The starting design is a 64-residue helical minibinder that lays its third and fourth helices, and the loop between them, against a leucine rich repeat variant protein from Pseudomonadota.

Target sequence: MIHSAEEFIALRDSDNKEEYDRSAFEEAPLAVWRDLIQRYPDYRRWVAHNKTVPVEILAELCNYGPDIRQFVATKRRLSRELFILLSQDPAATVRQSIAANKKTPLDILQSLAKDEDADIADSATRNAGKRSCGANGLLSARK

Starting design: MSDDELEEALDIAESEKYNLDQLKRFLEAFASNPEAREAFRAGISYGYRPDEVIDDILDILEDD

Backbone model:
């Protein structure tokens, strides 16, 4: 377990793969994640990259720009609230990530199928089709 | 260890990271997986290390 923002930073900045892997895979207390977000803006992306970071921390990261929201939108372990929020993001890159996400709820994909961006609508439609019937996608590919 | 021996060890380690069959499977699965492509775009755009981007993509492809 990582016990401080400064410990996380030292691990992340290491050239040793074993050490920067710890920054990607080890847990930390909520207070440590929040300290990194507040005091160390350059490390927010590495908080987002951590595989154990709680969904409430991912939600807090969404306040810091469309680039981090685009990355957060690729995560499969989002809450329904985050799926809704990110699916309505003004940045098309964020909505596209949600449209392609394997875990996006079907009702949200159906809303994205009507998106003004044709690529997003197509992605959401294909993703929704995979949820309804996998065999249907195979029959479509034959044509 | 001499500099020549160190370079050879690094070359061997790099050449063993991916075999040809793994690379072929990665490219085929990546081309056909929109979620993996979006994760790649997001990771590159956000400035992650190349090995971390590839590892994230491999995780996505393995779960499919």
């Amino acid at each position: 377990m990582i016990h401080s923002a400064e410990e996380f930073i030292a691990l992340r900045d290491s050239d040793n793969k074993e050490e920067y892997d710890r920054s990607a895979f080890e847990e930390a207390p909520l207070a440590v994640w929040r300290d990194l977000i507040q005091r160390y803006p350059d490390y927010r992306r590495w908080v987002a990259h951590n595989k154990t970071v709680p969904v409430e921390i991912l939600a807090e990261l969404c306040n810091y720009g469309p680039d981090i929201r685009q990355f957060v939108a690729t995560k499969r372990r989002l809450s329904r609230e985050l799926f809704i929020l990110l699916s309505q993001d003004p940045a098309a890159t964020v909505r596209q990530s949600i449209a392609a996400n394997k875990k996006t709820p079907l009702d949200i994909l159906q809303s994205l199928a009507k998106d003004e961006d044709a690529d997003i609508a197509d992605s959401a439609t294909r993703n929704a089709g995979k949820r309804s019937c996998g065999a249907n996608g195979l029959l479509s590919a034959r044509k | 260890m001499s500099d020549d021996e160190l370079e050879e060890a690094l070359d061997i380690a790099e050449s063993e990271k991916y075999n040809l069959d793994q690379l072929k499977r990665f490219l085929e699965a990546f081309a056909s997986n929109p979620e993996a492509r979006e994760a790649f775009r997001a990771g590159i755009s956000y400035g992650y290390r190349p090995d971390e981007v590839i590892d994230d993509i491999l995780d996505i492809l393995e779960d499919d």

In the middle of the interface, the binder's A42, Y46 and Y48 rest on a patch formed by the target's R45, W46, H49, I68 and F71. At one end, binder E35 and D63 form salt bridges with target R76. Along helix 4, binder D51, E52 and D56 pair with target K17, R12 and K51, respectively. All structures and effects on binding described here come from a prediction model, not from laboratory tests. Substitutions always refer to the binder.

## Variant 1: E38A and G43S

This pair is predicted to improve binding over the starting design. In helix 3, E38 lay against target Q96, S97 and A100 without a charged partner, whereas alanine only brushes that surface. S43, like the glycine, scarcely reaches target F71. Binder D51 and E52 also settle against target Y20. Removing an unpaired charge may help, as may replacing a helix glycine, but the effects cannot be separated. This variant becomes the current lead.

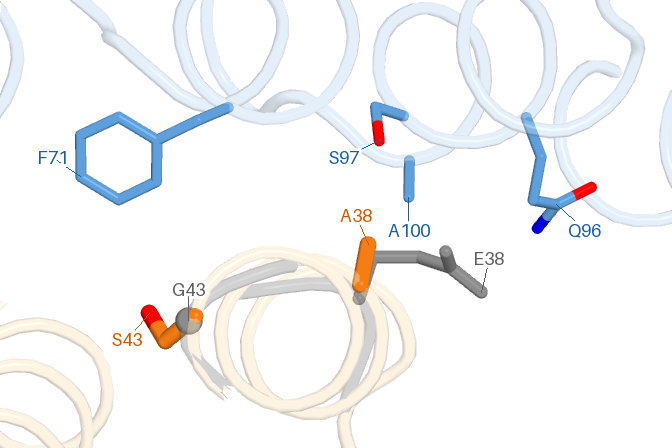
E38A and G43S near target F71, Q96, S97 and A100, with old side chains gray, new ones orange and target residues blue. Throughout, dashed lines are the polar contacts of just the one model drawn; only those that persist from model to model count as bonds in the text.

## Variant 2: S45N and G47W

Predicted affinity decreases with these substitutions. N45 gains a hydrogen bond to target Q70, but the large loop tryptophan only grazes target W46. Binder Y48 stops packing on target R45, and binder D55 loses a salt bridge to target K17. These losses may outweigh the new polar contacts, and neither change is kept.

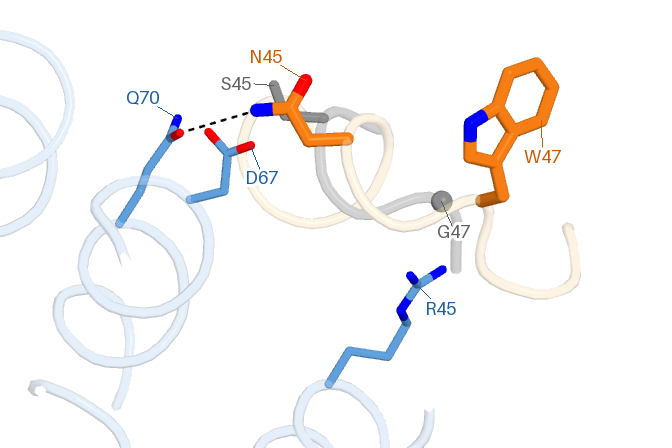
S45N and G47W with target R45, D67 and Q70.

## Variant 3: Y46L and D56L

The two leucines are predicted to improve binding. L46 retains the tyrosine's contacts with target R45, D67 and I68 and adds F71. L56 gives up the aspartate's hydrogen bond to target H49 and salt bridge to K51, and it too packs on F71. Binder S45 gains a hydrogen bond to target D67. Covering the aromatic ring from both helices plausibly repays the lost polar contacts. Both leucines enter the current lead.

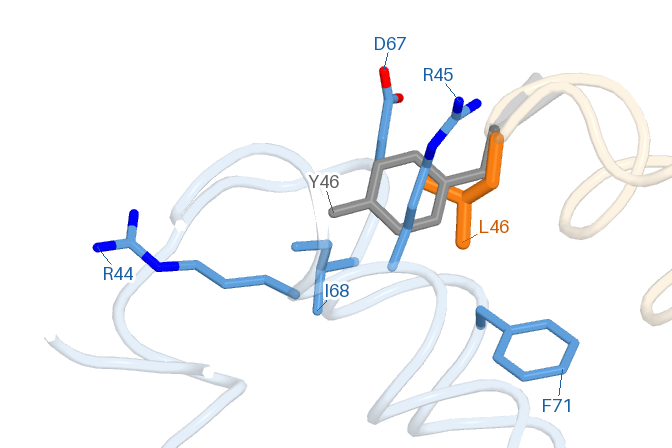
Y46L among target R44, R45, D67, I68 and F71.

## Variant 4: D3R and S32G

Predicted affinity is essentially unchanged. Neither position, one near the N-terminus and one in helix 2, holds a steady target contact before or after. The current lead stays as it is.

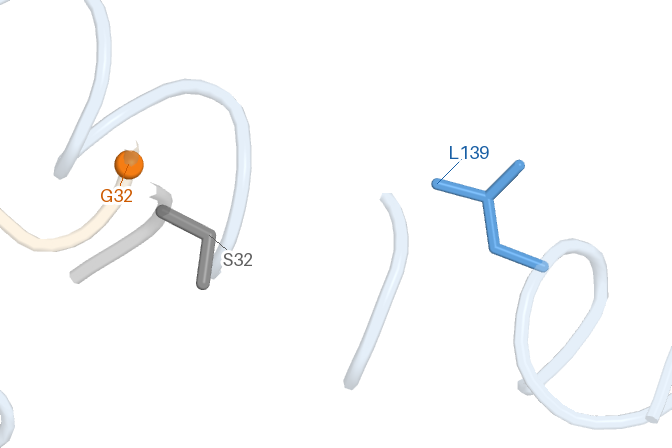
S32G shown with target L139.

## Variant 5: A38E, D51V and I60L

This combination is predicted to impair binding. The restored E38 hydrogen-bonds to target Q96, and L60 packs on target R76. Valine, however, loses everything D51 had, including a salt bridge to target K17 and a hydrogen bond to Y20. Binder R49 and E52 also stop packing on that tyrosine. A loosened hold on this end of the target is a likely cost, and the variant is dropped.

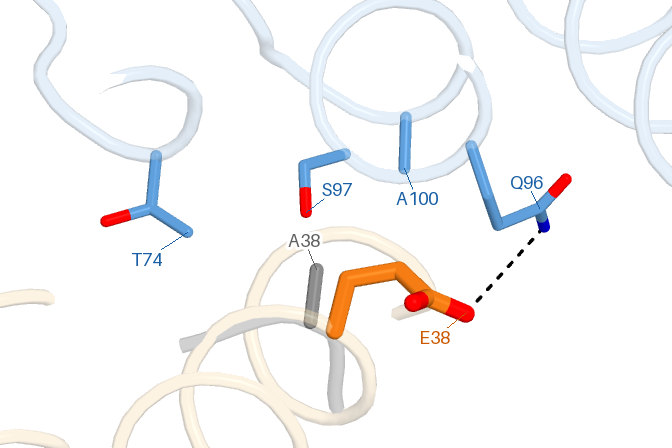
A38E beside target T74, Q96, S97 and A100.

## Variant 6: E35L and S45Y

Here predicted affinity decreases sharply. The model cannot place the binder reliably, so only the old contacts offer clues. E35 pairs with target R76 and hydrogen-bonds to the backbone of K102, and a leucine side chain can do neither. Tyrosine may also be too long to reproduce the bond from S45 to target D67. The current lead stands.

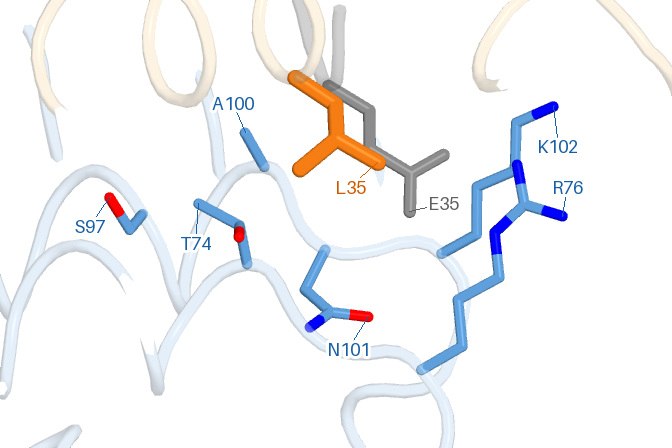
E35L near target R76, A100, N101 and K102.

## Variant 7: A38F and D51P

Together, these are predicted to impair binding severely. No dependable arrangement of the complex emerges. Phenylalanine may crowd the spot where A38 meets target S97, while proline removes the carboxylate that holds target K17 and Y20. Both are discarded.

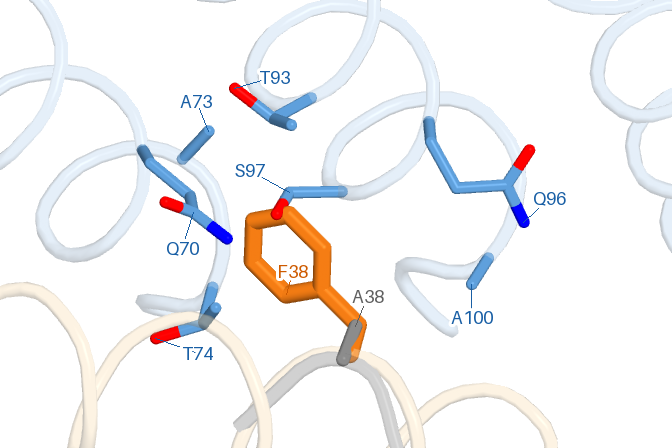
A38F, laid onto the earlier design's pose, near target T74, Q96, S97 and A100.

## Variant 8: S45H, R49P and L56F

A large decrease in predicted affinity follows these substitutions. The binder's position becomes uncertain. In the current lead, the original residues touch target D67, Y20 and F71, respectively. Proline could distort the loop, or either ring could be too bulky for its site. None is carried forward.

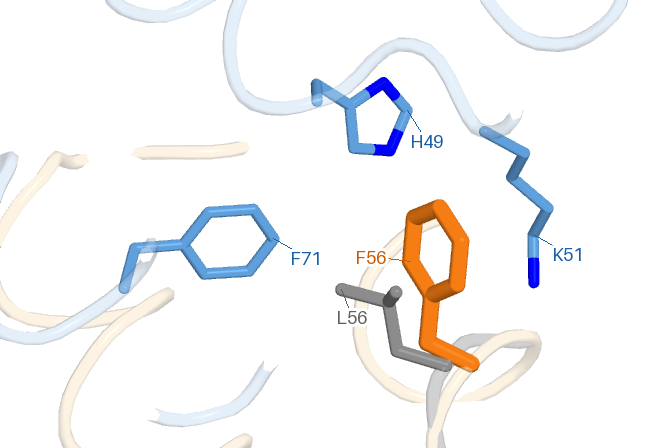
L56F, laid onto the earlier design's pose, with target H49, K51 and F71.

## Variant 9: E14Q, K17G and I60V

With this trio, predicted affinity increases. Binder positions 14 and 17 have no steady contact with the target in either form, and V60 only skims target R76, as isoleucine did. The contacts do not explain the gain. All three substitutions join the current lead.

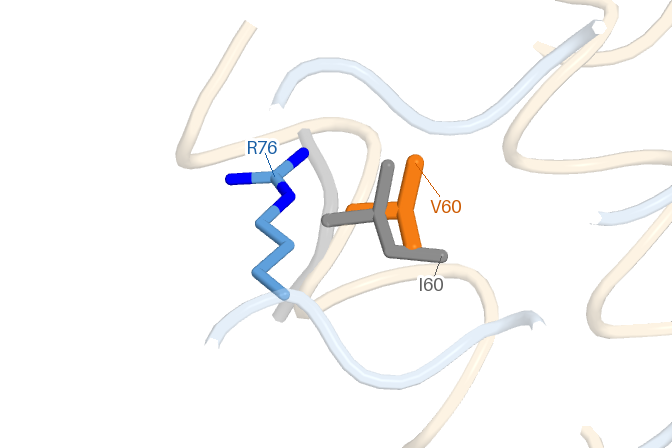
I60V beside target R76.

## Variant 10: Y48E and E52D

These changes are predicted to impair binding greatly. E48 still touches target W46, H49 and F71 and hydrogen-bonds to H49, but it loses the tyrosine's packing on target R45 and its bond to that residue's backbone. The shorter D52 keeps the salt bridge to target R12 but no longer packs on Y20. A charge is probably a poor replacement for a ring in this aromatic patch, although D52 may share the blame. The pair is set aside.

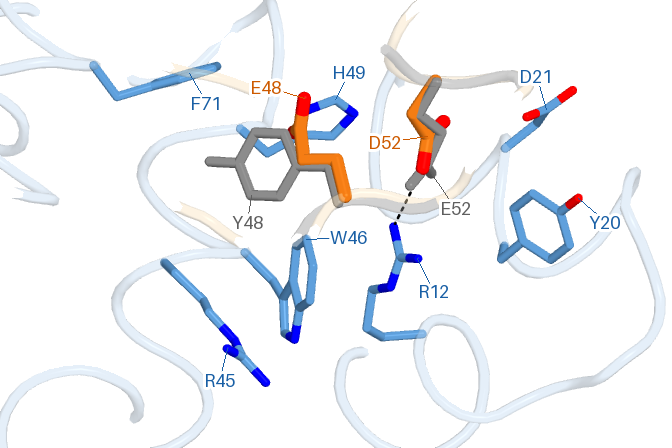
Y48E and E52D among target R12, Y20, R45, W46, H49 and F71.

## Variant 11: P34L, E35S and L46N

Predicted affinity decreases steeply for this set. L34 reaches target A100, S123 and R126, which proline largely missed. S35 hydrogen-bonds to the target backbone but loses the salt bridge to R76. N46 trades packing on target I68 and F71 for a bond to the backbone of D67. The added contacts apparently cannot replace the charge pair and nonpolar cover, so the current lead remains.

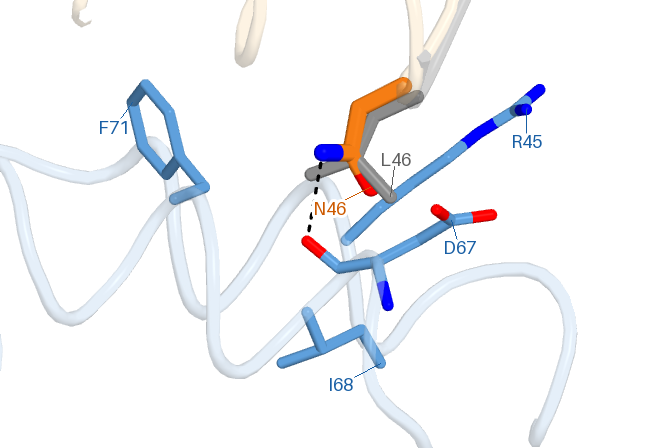
L46N with target R45, D67, I68 and F71.

## Variant 12: E35L and R41E

The pair is predicted to impair binding heavily. The model settles on no trustworthy placement. Leucine again removes a partner of target R76, while R41 had only a glancing contact with target Q70 and Q96. That seems to implicate position 35, but the charge reversal at 41 may also matter. Neither is adopted.

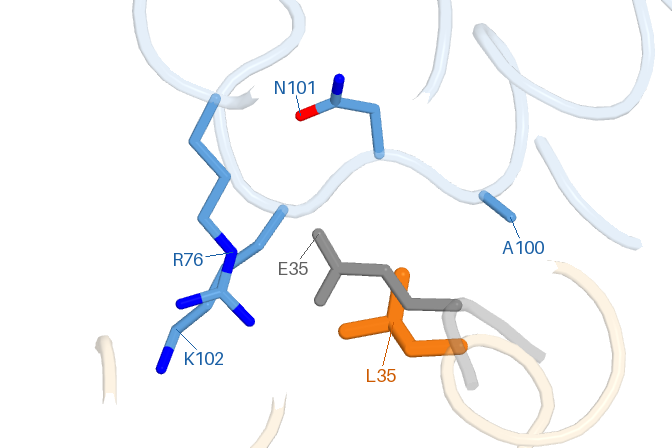
E35L, laid onto the earlier design's pose, with target R76, A100, N101 and K102.

## Variant 13: L46M and D51T

Predicted affinity decreases by a wide margin. The complex is too uncertain to read new contacts from. Methionine is nonpolar but may fit target I68 and F71 less well than branched leucine, and threonine cannot form a salt bridge with target K17. The current lead is retained.

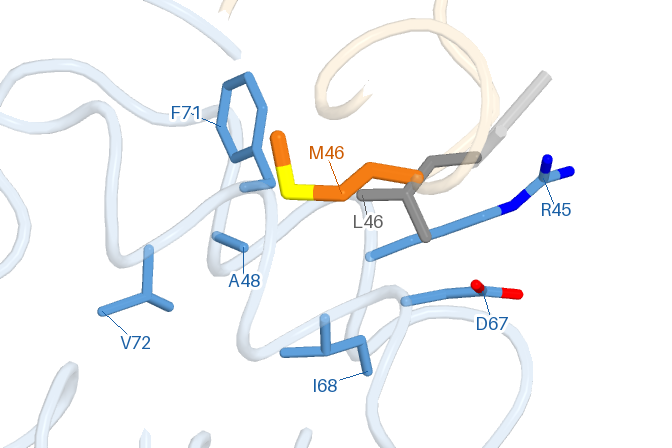
L46M, laid onto the earlier design's pose, among target R45, D67, I68 and F71.

## Variant 14: R41E and D64Q

These substitutions are predicted to impair binding strongly. The binder has no reliable placement, yet R41 only brushes target Q70 and Q96, and the terminal D64 hardly meets target K102. Such faint contacts do not account for the result, though they warn against assuming that edge positions are free to change. The variant is not kept.

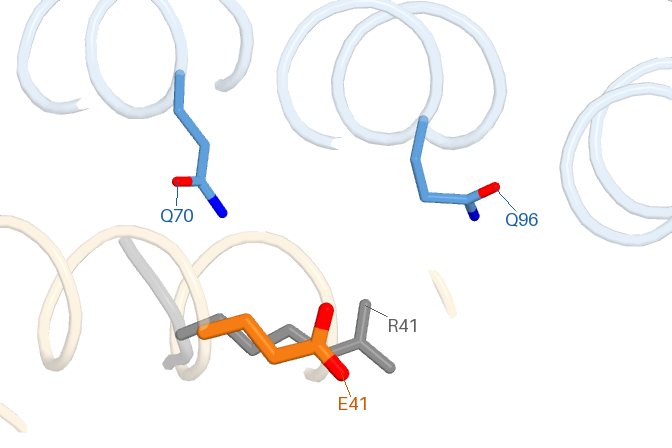
R41E near target Q70 and Q96.

## Variant 15: A38F, A42D and E52A

This variant brings a major decrease in predicted affinity. Its binding arrangement is unresolved. Aspartate puts a charge where A42 sits against target Q70 and F71, alanine removes the salt bridge from E52 to target R12, and F38 again adds bulk near target S97. Any of these could be responsible, and all are dropped.

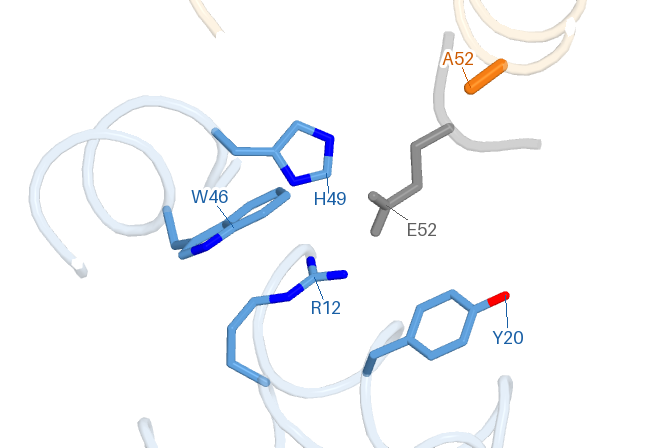
E52A, laid onto the earlier design's pose, with target R12, Y20, W46 and H49.

## Variant 16: E35A and R41Y

The two changes are predicted to impair binding drastically. Again the model cannot seat the binder with confidence. Alanine lacks the charge and reach with which E35 engages target R76 and K102, while the effect of tyrosine near target Q70 and Q96 is unknown. The current lead holds.

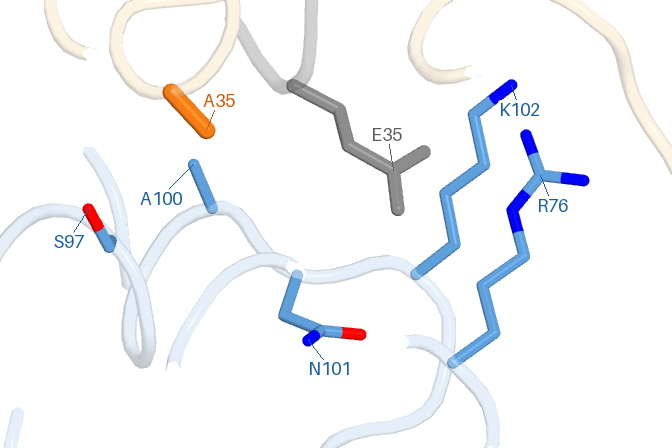
E35A near target R76, A100, N101 and K102.

## Variant 17: E35D, R49L and D51H

Predicted affinity decreases substantially. No credible complex results. Aspartate preserves the charge at 35 but may be too short to span target R76 and K102. Leucine gives up the salt bridge that R49 makes with target D15 in the current lead, and histidine removes an acid facing target K17. The variant is discarded without showing whether D35 alone would serve.

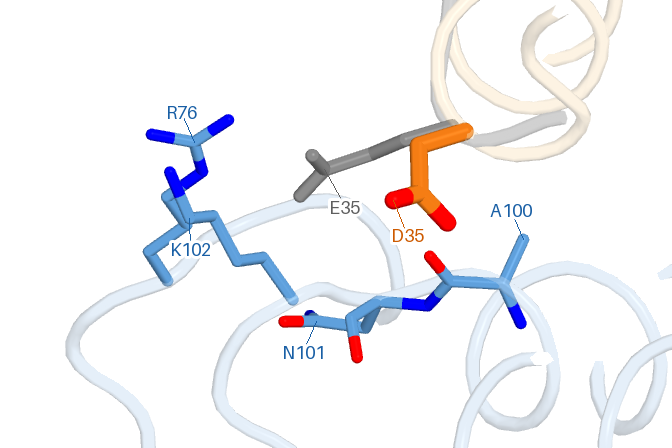
E35D, laid onto the earlier design's pose, with target R76, A100, N101 and K102.

## Variant 18: Y48S and R49L

Changing these loop neighbors is predicted to impair binding severely. The binder's placement is left in doubt. Serine is too small to cover target R45, W46, H49 and F71 as tyrosine does, and leucine cannot reproduce the arginine's bonds to target D15 and the S14 backbone. Both original residues stay.

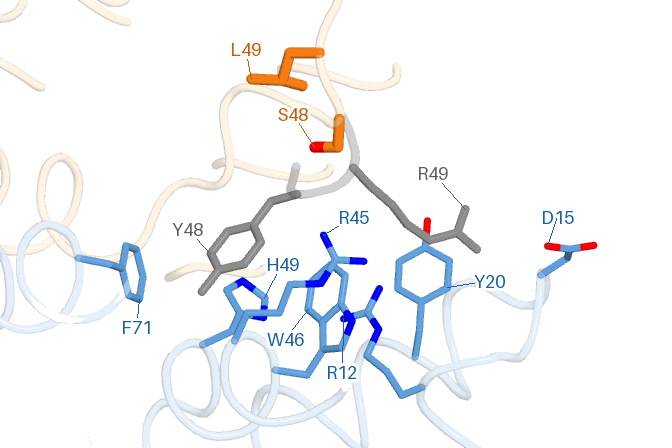
Y48S and R49L, laid onto the earlier design's pose, among target D15, Y20, R45, W46, H49 and F71.

## Variant 19: E35R, A42G and L46F

For this combination, predicted affinity decreases greatly. The binder shifts on the target. R35 loses the salt bridge to target R76, which would now repel it; G42 leaves target Q70 and F71; and F46 packs only on target R45. Binder Y48 also loses its bond to the R45 backbone. New loop bonds to target R12 and D13 apparently fail to compensate, and the variant is set aside.

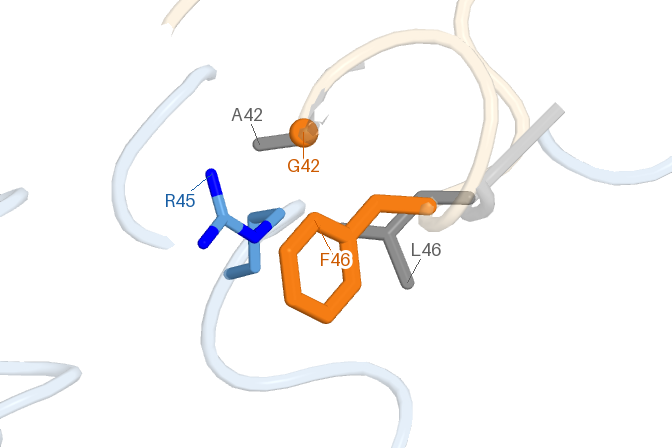
L46F and A42G with target R45, with the old binder laid onto the new pose.

## What the target asks of a binder

The best design is variant 9, which carries E14Q, K17G, E38A, G43S, Y46L, D56L and I60V. It has a confidently modelled interface and is predicted to bind far better than the starting design.

Final design: MSDDELEEALDIAQSEGYNLDQLKRFLEAFASNPEARAAFRASISLGYRPDEVIDLILDVLEDD

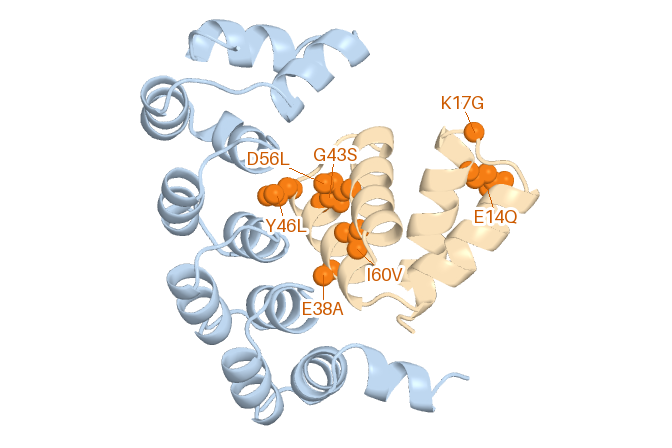
The final complex, with the target pale blue, the binder pale orange and side chains that differ from the start as orange spheres.

Because substitutions always came in groups, each position's preference is an inference. The predictions favor a nonpolar center around target F71, with alanine at binder position 42, leucines at 46 and 56, and tyrosine at 48, which also hydrogen-bonds to the backbone of target R45. Small residues suit helix 3 at positions 38 and 45, where alanine meets target S97 and serine bonds to target D67.

Around that center, the predictions favor complementary charges. Binder E35 and D63 hold target R76 and also hydrogen-bond with K102. Binder D51 and D55 pair with target K17, E52 with target R12, D59 with target K51, and R49 with target D15. Every variant that replaces E35 or D51 has lower predicted affinity.

The predictions argue against removing or shortening these charged side chains, placing charged or small polar residues in the center, and adding bulky rings at 38 or 45. They also favor leaving R41 in place, although its contacts do not show why.